User: The target is flagellar protein FliT: MSVLKQCVDECRQCARLFRLGRDVEAALTMVDVFDEAQRLLSTAPRDIQLKWTQVLTHMLECQERQDWLGLADFMEYESVDLLESVQV

The starting nanobody is: QVQLVESGGGMVQPGGSLRLSCAASGFTSIYSVDSWVRRAPGKGPEWVSDISLLTGTIYYADSVKGRFTISRDNAKNTLYLQMNSLKPEDTALYYCVKIQFSGYSYTESWGQGTQVTVSS

This is the structural model for those sequences.
Amino acid sequence: MSVLKQCVDECRQCARLFRLGRDVEAALTMVDVFDEAQRLLSTAPRDIQLKWTQVLTHMLECQERQDWLGLADFMEYESVDLLESVQV
Amino acid sequence: QVQLVESGGGMVQPGGSLRLSCAASGFTSIYSVDSWVRRAPGKGPEWVSDISLLTGTIYYADSVKGRFTISRDNAKNTLYLQMNSLKPEDTALYYCVKIQFSGYSYTESWGQGTQVTVSS
Repeated sequence: MSVLKQCVDECRQCARLFRLGRDVEAALTMVDVFDEAQRLLSTAPRDIQLKWTQVLTHMLECQERQDWLGLADFMEYESVDLLESVQV
Repeated sequence: QVQLVESGGGMVQPGGSLRLSCAASGFTSIYSVDSWVRRAPGKGPEWVSDISLLTGTIYYADSVKGRFTISRDNAKNTLYLQMNSLKPEDTALYYCVKIQFSGYSYTESWGQGTQVTVSS
């Protein structure tokens, strides 16, 4: 299993934790997921790196207003879509 | 709104160095990417380098890797581009660009540009 595919799975797991109301556990996992995603995308084309900054910004804005379900949606869909776009 | 003022351009011989500066004023946030973009005569824009304030990630175009260094002084809200080993093909109008993200959208703010001319 590729490191990138493993990161995708972790994004989905983290989103599931938010949706289950396990916010503290999800938030701790999210830090590791963001670090890994950022590292994987750091060598991607410029457009992809800019999109990651945009998606990350939105998720942090969700966190600031405690919109955990919005955060989970972005993590499961927008983050995963971006990571999968560089896979092949 | 954000205002960007570039400085540090000029004429230099091949192999020389210049340091460009871009002072930002107005509202700024950490959800942003600062960029240097150049436009050579008769050519479209080329994104030379980016630095993300949020992630710290830096990008360089292949044409400038190893010769140019992007940096920031956060206390002065100033972006820099150190240009070494300059070549005639680096001749261009260099713009400072700030991309600020919010939700699903972003804004781009551009400076007026500073001219760099590399000739013998």

Where do they meet?

Reply: The binder is modelled against a helical surface of FliT, mainly from Gln38 to Glu64. All structures and binding effects here are computed, not measured. Numbering is sequential along each chain, without an antibody scheme. Swapped residues are always the binder's, and their contact partners the target's.

User: Thr55 in CDR2 touches Gln38 and hydrogen-bonds to it through the backbone. Is the Thr55 to Ser variant a stronger binder or a weaker one?

Reply: A far weaker one, by prediction, with no reliable pose. The lost methyl may support packing or loop shape.

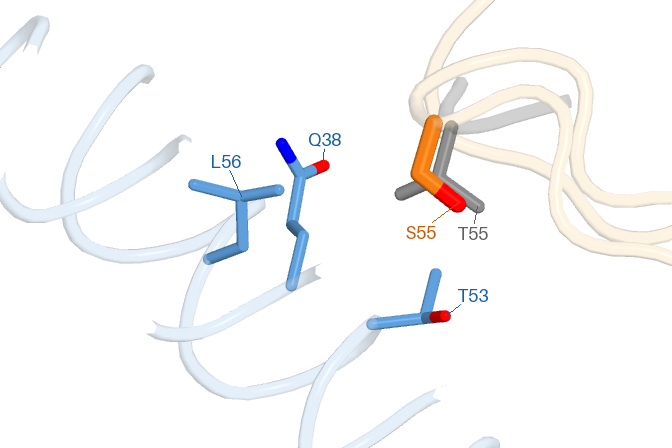
Thr55 to Ser, with the old side chain gray, the new one orange, and target Gln38, Thr53 and Leu56 blue. Throughout, dashed lines are the polar contacts of just the one model drawn; the text follows the consensus of the predictions, so the two can differ.

User: Val33 rests on Leu50 and Thr53, and Phe101 on Thr53, Gln54 and Thr57. Would you expect Val33 to Ile plus Phe101 to Met to destabilise the complex?

Reply: Yes, likely severely. No convincing pose emerges. The fit around target Thr53 may suffer, but neither swap can be blamed alone.

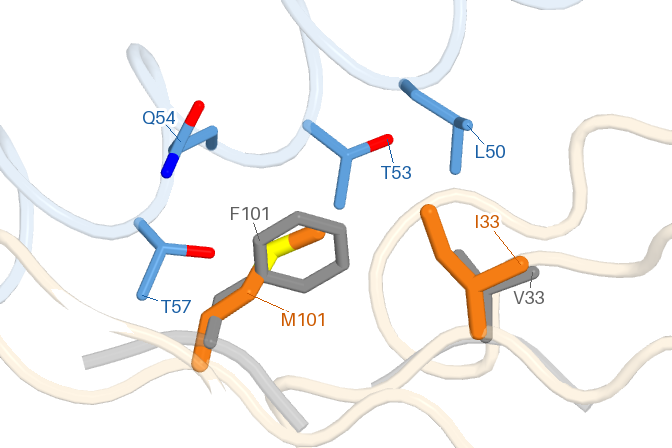
Val33 to Ile and Phe101 to Met, with target Leu50, Thr53, Gln54 and Thr57.

User: Binder Thr57 grazes Gln38, Ser42 and Gln49, while Tyr104 contacts Gln54, His58 and Phe74. Is binding worse after Thr57 to Asn plus Tyr104 to Arg?

Reply: No, it is predicted to be about the same. Asn57 meets Ser42, and Arg104 trades His58 packing for a salt bridge to Glu78. Gains and losses may cancel, and the starting design remains the parent sequence.

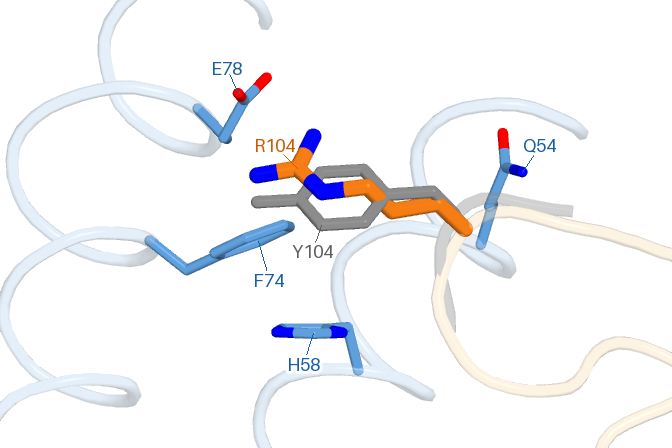
Tyr104 to Arg, with target Gln54, His58, Phe74 and Glu78.

User: Tyr31 in CDR1 lies against target Thr57 and Leu60 and hydrogen-bonds to Glu64. What consequence does Tyr31 to Gln have?

Reply: Predicted binding becomes far weaker, without a dependable pose. Glutamine may be unable to cover Leu60 while reaching Glu64.

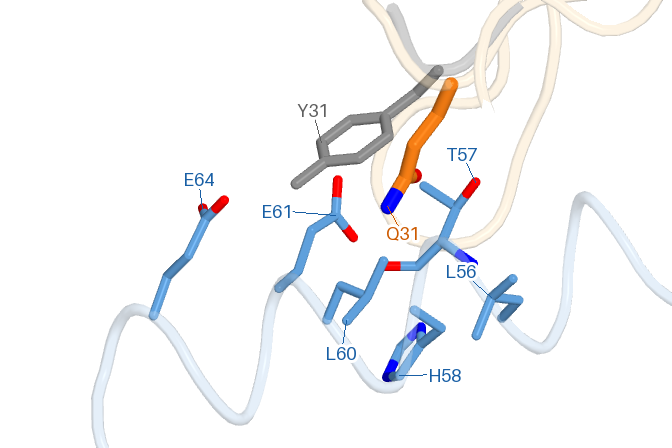
Tyr31 to Gln, laid onto the parent's pose, with target Thr57, Leu60 and Glu64.

User: Asp50 in CDR2 forms a salt bridge with Arg46. Explain what Asp50 to Phe does.

Reply: It greatly impairs modelled binding and leaves the pose uncertain, probably because a bulky neutral ring cannot replace the charge pair.

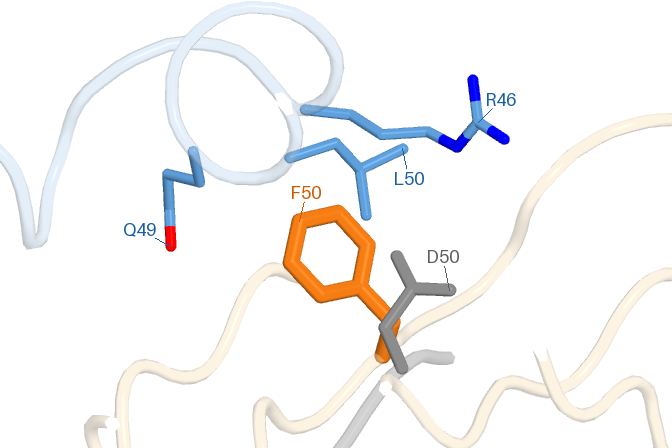
Asp50 to Phe, with target Arg46, Gln49 and Leu50.

User: Gly103 in CDR3 makes a backbone hydrogen bond to Glu61. Does Gly103 to Ser give a stronger or weaker binder?

Reply: Neither; predicted binding is about equivalent. Serine hydrogen-bonds to His58 and Glu61, perhaps only repaying the cost of displacing water. The swap is not kept.

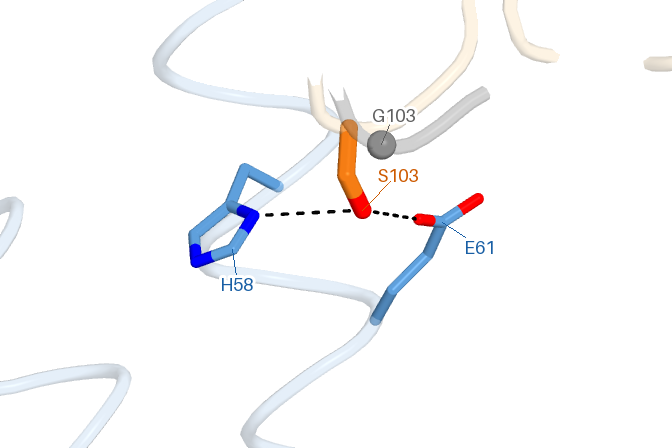
Gly103 to Ser, with target His58 and Glu61.

User: Back to binder Thr57, which skims Gln38, Ser42 and Gln49. Would you expect Thr57 to Trp to destabilise the complex?

Reply: No, the complex is likely stabilised. The large indole settles against Arg46 and Gln49, plausibly covering surface that threonine hardly reaches. This variant becomes the parent sequence.

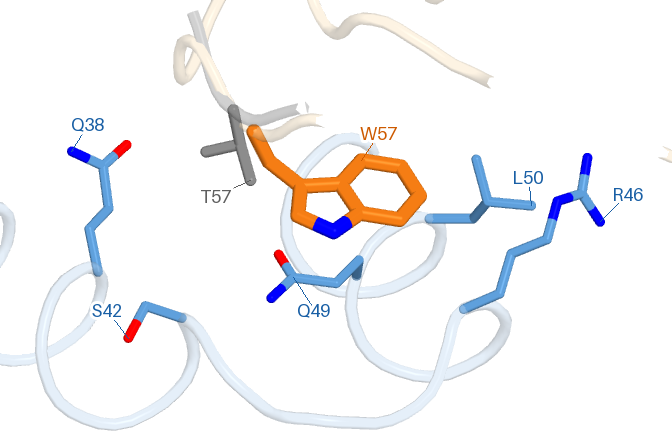
Thr57 to Trp, with target Gln38, Ser42, Arg46 and Gln49.

User: Phe101 in CDR3 covers target Thr53, Gln54 and Thr57. Is the binder worse after Phe101 to Ser?

Reply: Yes, it is predicted to bind far worse. Serine gains a hydrogen bond to Glu61, and binder Tyr106 picks up contacts, but these apparently cannot replace the ring's packing.

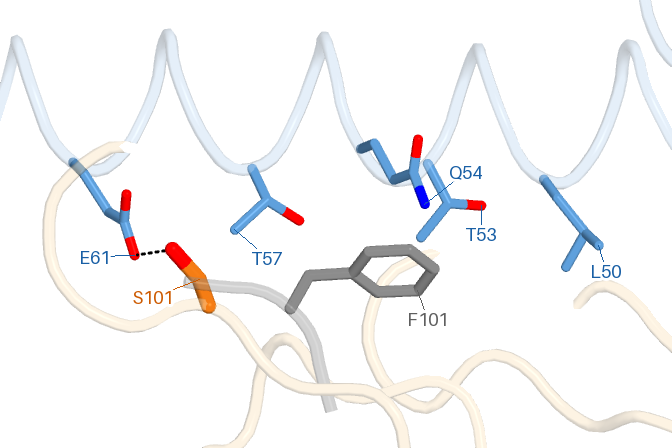
Phe101 to Ser, with target Thr53, Gln54, Thr57 and Glu61.

User: Ser105 in CDR3 only brushes Gln54. What follows from Ser105 to Tyr?

Reply: Predicted binding is essentially unchanged. Tyrosine finds no lasting partner, suggesting that this side chain contributes little. The parent sequence stays.

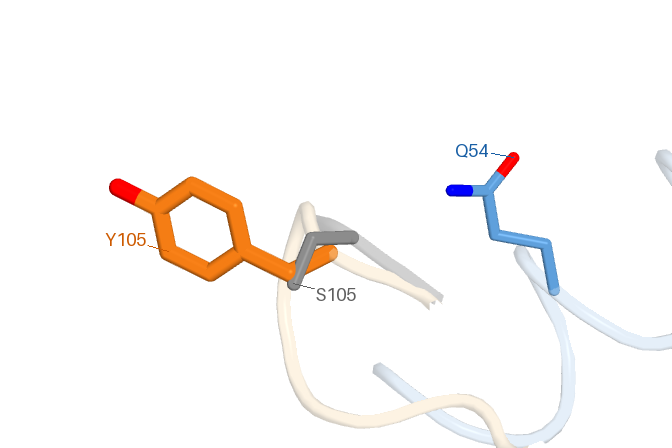
Ser105 to Tyr, with target Gln54.

User: Explain what Tyr31 to Ala does, given the tyrosine's contacts with target Thr57, Leu60 and Glu64.

Reply: It impairs computed binding. Alanine keeps only the Thr57 contact, again suggesting that reaching Leu60 and Glu64 matters.

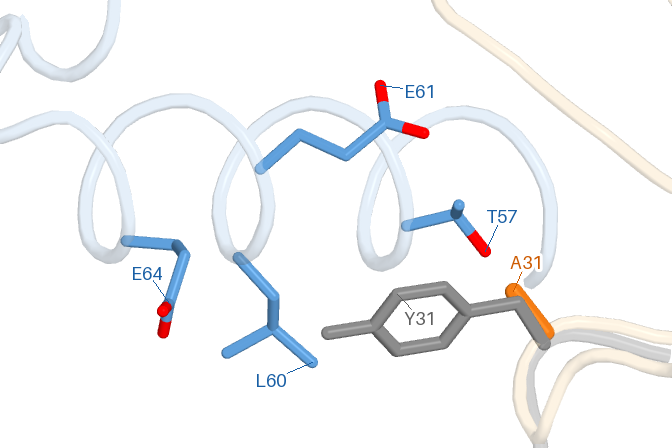
Tyr31 to Ala, with target Thr57, Leu60 and Glu64.

User: Gly103 still has its backbone bond to Glu61. Is the Gly103 to Arg variant stronger or weaker than the parent sequence?

Reply: Neither; it is predicted to bind similarly and is not kept. Arginine adds backbone bonds and a salt bridge to Asp67, perhaps offset by repulsion from target Arg65 and lost packing at binder Val33 and Leu54.

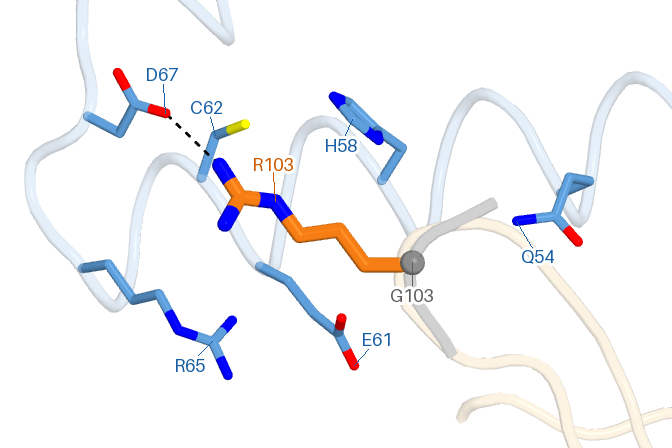
Gly103 to Arg, with target His58, Glu61, Arg65 and Asp67.

User: Ser52 in CDR2 scarcely reaches Thr53. Would Ser52 to Asn destabilise the complex?

Reply: No, it likely stabilises it. The longer amide hydrogen-bonds to Thr53, and CDR3 gains backbone bonds from Gly103 to His58 and from Ser105 to Gln54, which may seat the binder better. Asn52 joins Trp57 in the parent sequence.

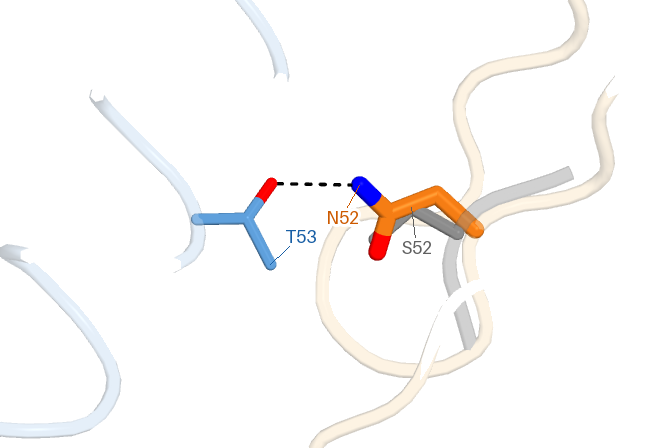
Ser52 to Asn, with target Thr53.

User: Trp57 now lies against target Gln38, Leu41, Ser42, Gln49 and Trp52, while Ser102 grazes Thr57 and Glu61. Is binding worse after Trp57 to Glu plus Ser102 to Val?

Reply: Yes, predicted binding is worse. Glu57 only skims Gln38 and Ser42, and Val102 hardly meets Glu61. Lost indole packing is a plausible cause, though this variant cannot separate the swaps.

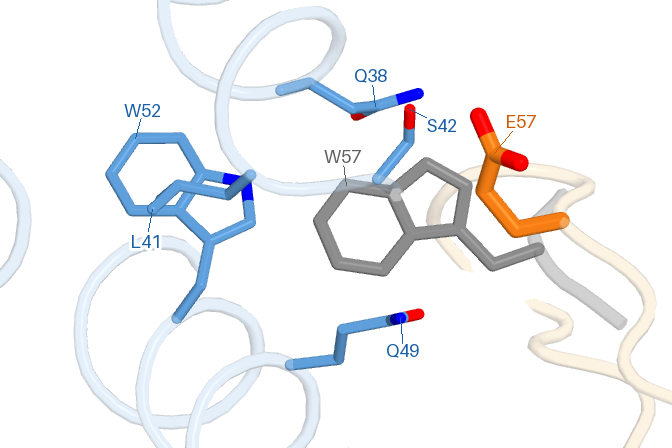
Trp57 to Glu, with target Gln38, Leu41, Ser42, Gln49 and Trp52.

User: What consequence does Trp57 to Thr alone have, on that same patch?

Reply: Modelled binding becomes far weaker. Threonine just brushes Gln38 and Gln49, and the two recently gained CDR3 bonds disappear. The indole appears to anchor the wider interface.

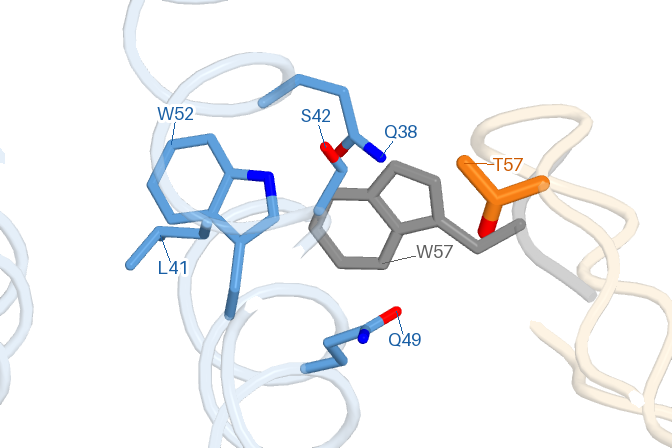
Trp57 to Thr, with target Gln38, Leu41, Ser42, Gln49 and Trp52.

User: Binder Leu54 in CDR2 nestles against Thr53, Leu56 and Leu60. Explain what Leu54 to Gln does.

Reply: It sharply impairs predicted binding. Glutamine keeps Leu56 and hydrogen-bonds to target Thr57, but a polar amide probably suits this greasy patch poorly.

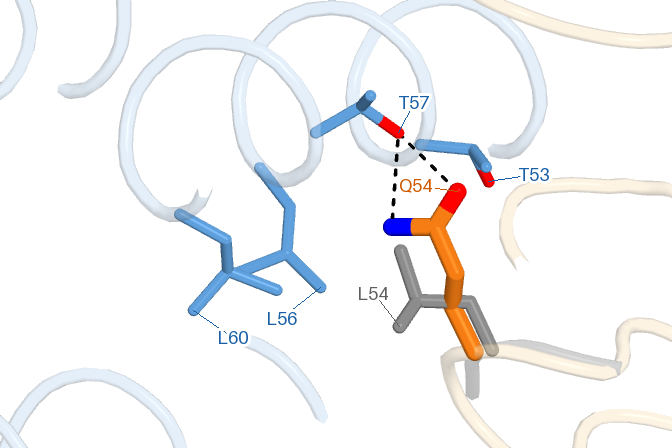
Leu54 to Gln, with target Thr53, Leu56, Thr57 and Leu60.

User: With Phe101 spanning target Thr53, Gln54 and Thr57, does Phe101 to Leu make a stronger binder or a weaker one?

Reply: A weaker one, by prediction. Leucine holds the first two contacts but misses Thr57, and two CDR3 backbone bonds to Gln54 go. It seems to replace the ring only partly.

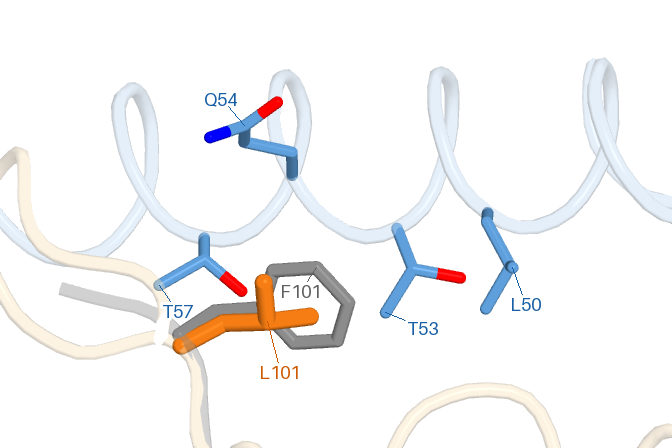
Phe101 to Leu, with target Leu50, Thr53, Gln54 and Thr57.

User: Ser102 lightly touches target Thr57 and Glu61. Would you expect Ser102 to Glu to destabilise the complex?

Reply: Yes, it is likely destabilised. Glutamate grazes Glu61, where like charges may repel. Binder Tyr31 also loses Leu60, and Ser105 its bond to Gln54.

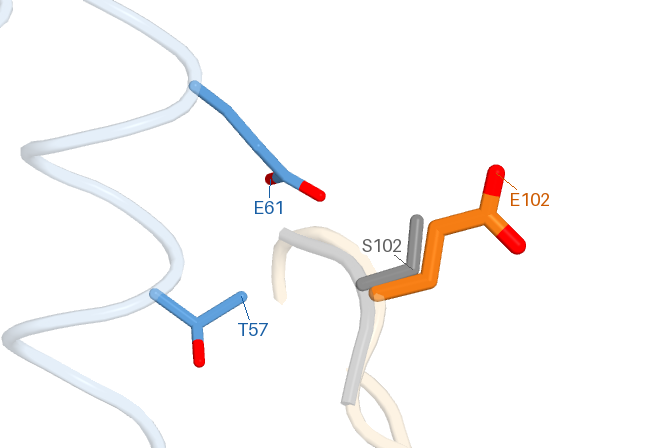
Ser102 to Glu, with target Thr57 and Glu61.

User: Tyr31 contacts target Thr57, Leu60 and Glu64, and Tyr59 in CDR2 leans on Arg46. Is the binder worse after Tyr31 to Arg plus Tyr59 to Trp?

Reply: No, it is predicted to bind better, and both swaps are kept. Arg31 retains Leu60 and forms a salt bridge with Glu64, while Trp59 offers Arg46 a broader ring. Either or both could explain the gain.

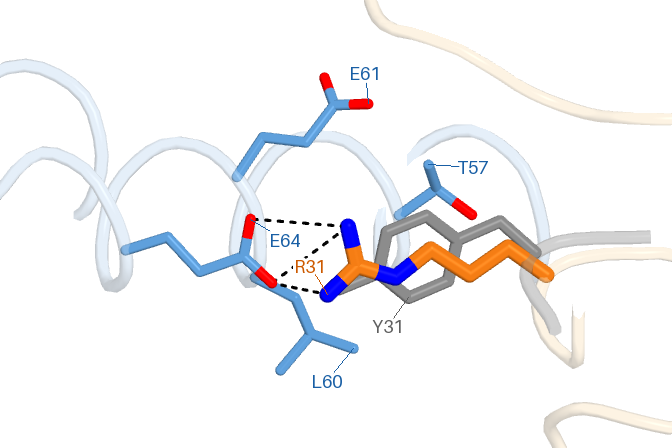
Tyr31 to Arg, with target Thr57, Leu60, Glu61 and Glu64.

User: Which design is best overall?

Reply: The one carrying Arg31, Asn52, Trp57 and Trp59, predicted to bind far better than the start: QVQLVESGGGMVQPGGSLRLSCAASGFTSIRSVDSWVRRAPGKGPEWVSDINLLTGWIWYADSVKGRFTISRDNAKNTLYLQMNSLKPEDTALYYCVKIQFSGYSYTESWGQGTQVTVSS

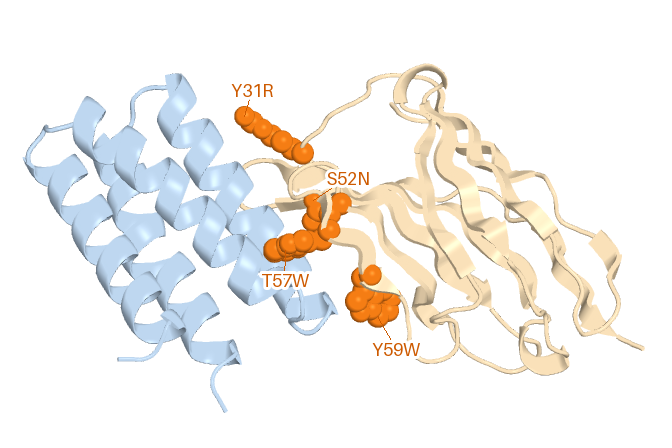
The final complex, with the target pale blue, the binder pale orange and the changed side chains as orange spheres.

User: What does this target want from a binder?

Reply: The predictions favor large nonpolar side chains against its helices: Trp57 over the patch around target Leu41 and Trp52, Leu54 beside Leu56, and Phe101 across Thr53, Gln54 and Thr57. They also favor matched polar partners, with Asp50 facing Arg46 and Asn52 bonding to Thr53. Binder position 31 seems to need a long side chain reaching both Leu60 and Glu64, though arginine is supported only alongside Trp59.

They disfavor smaller or polar replacements at the three nonpolar anchors, serine at binder position 55, a ring in place of Asp50, and an acid at 102 near target Glu61. Larger side chains tried at binder positions 103 and 105 bring no predicted gain, even when they add contacts.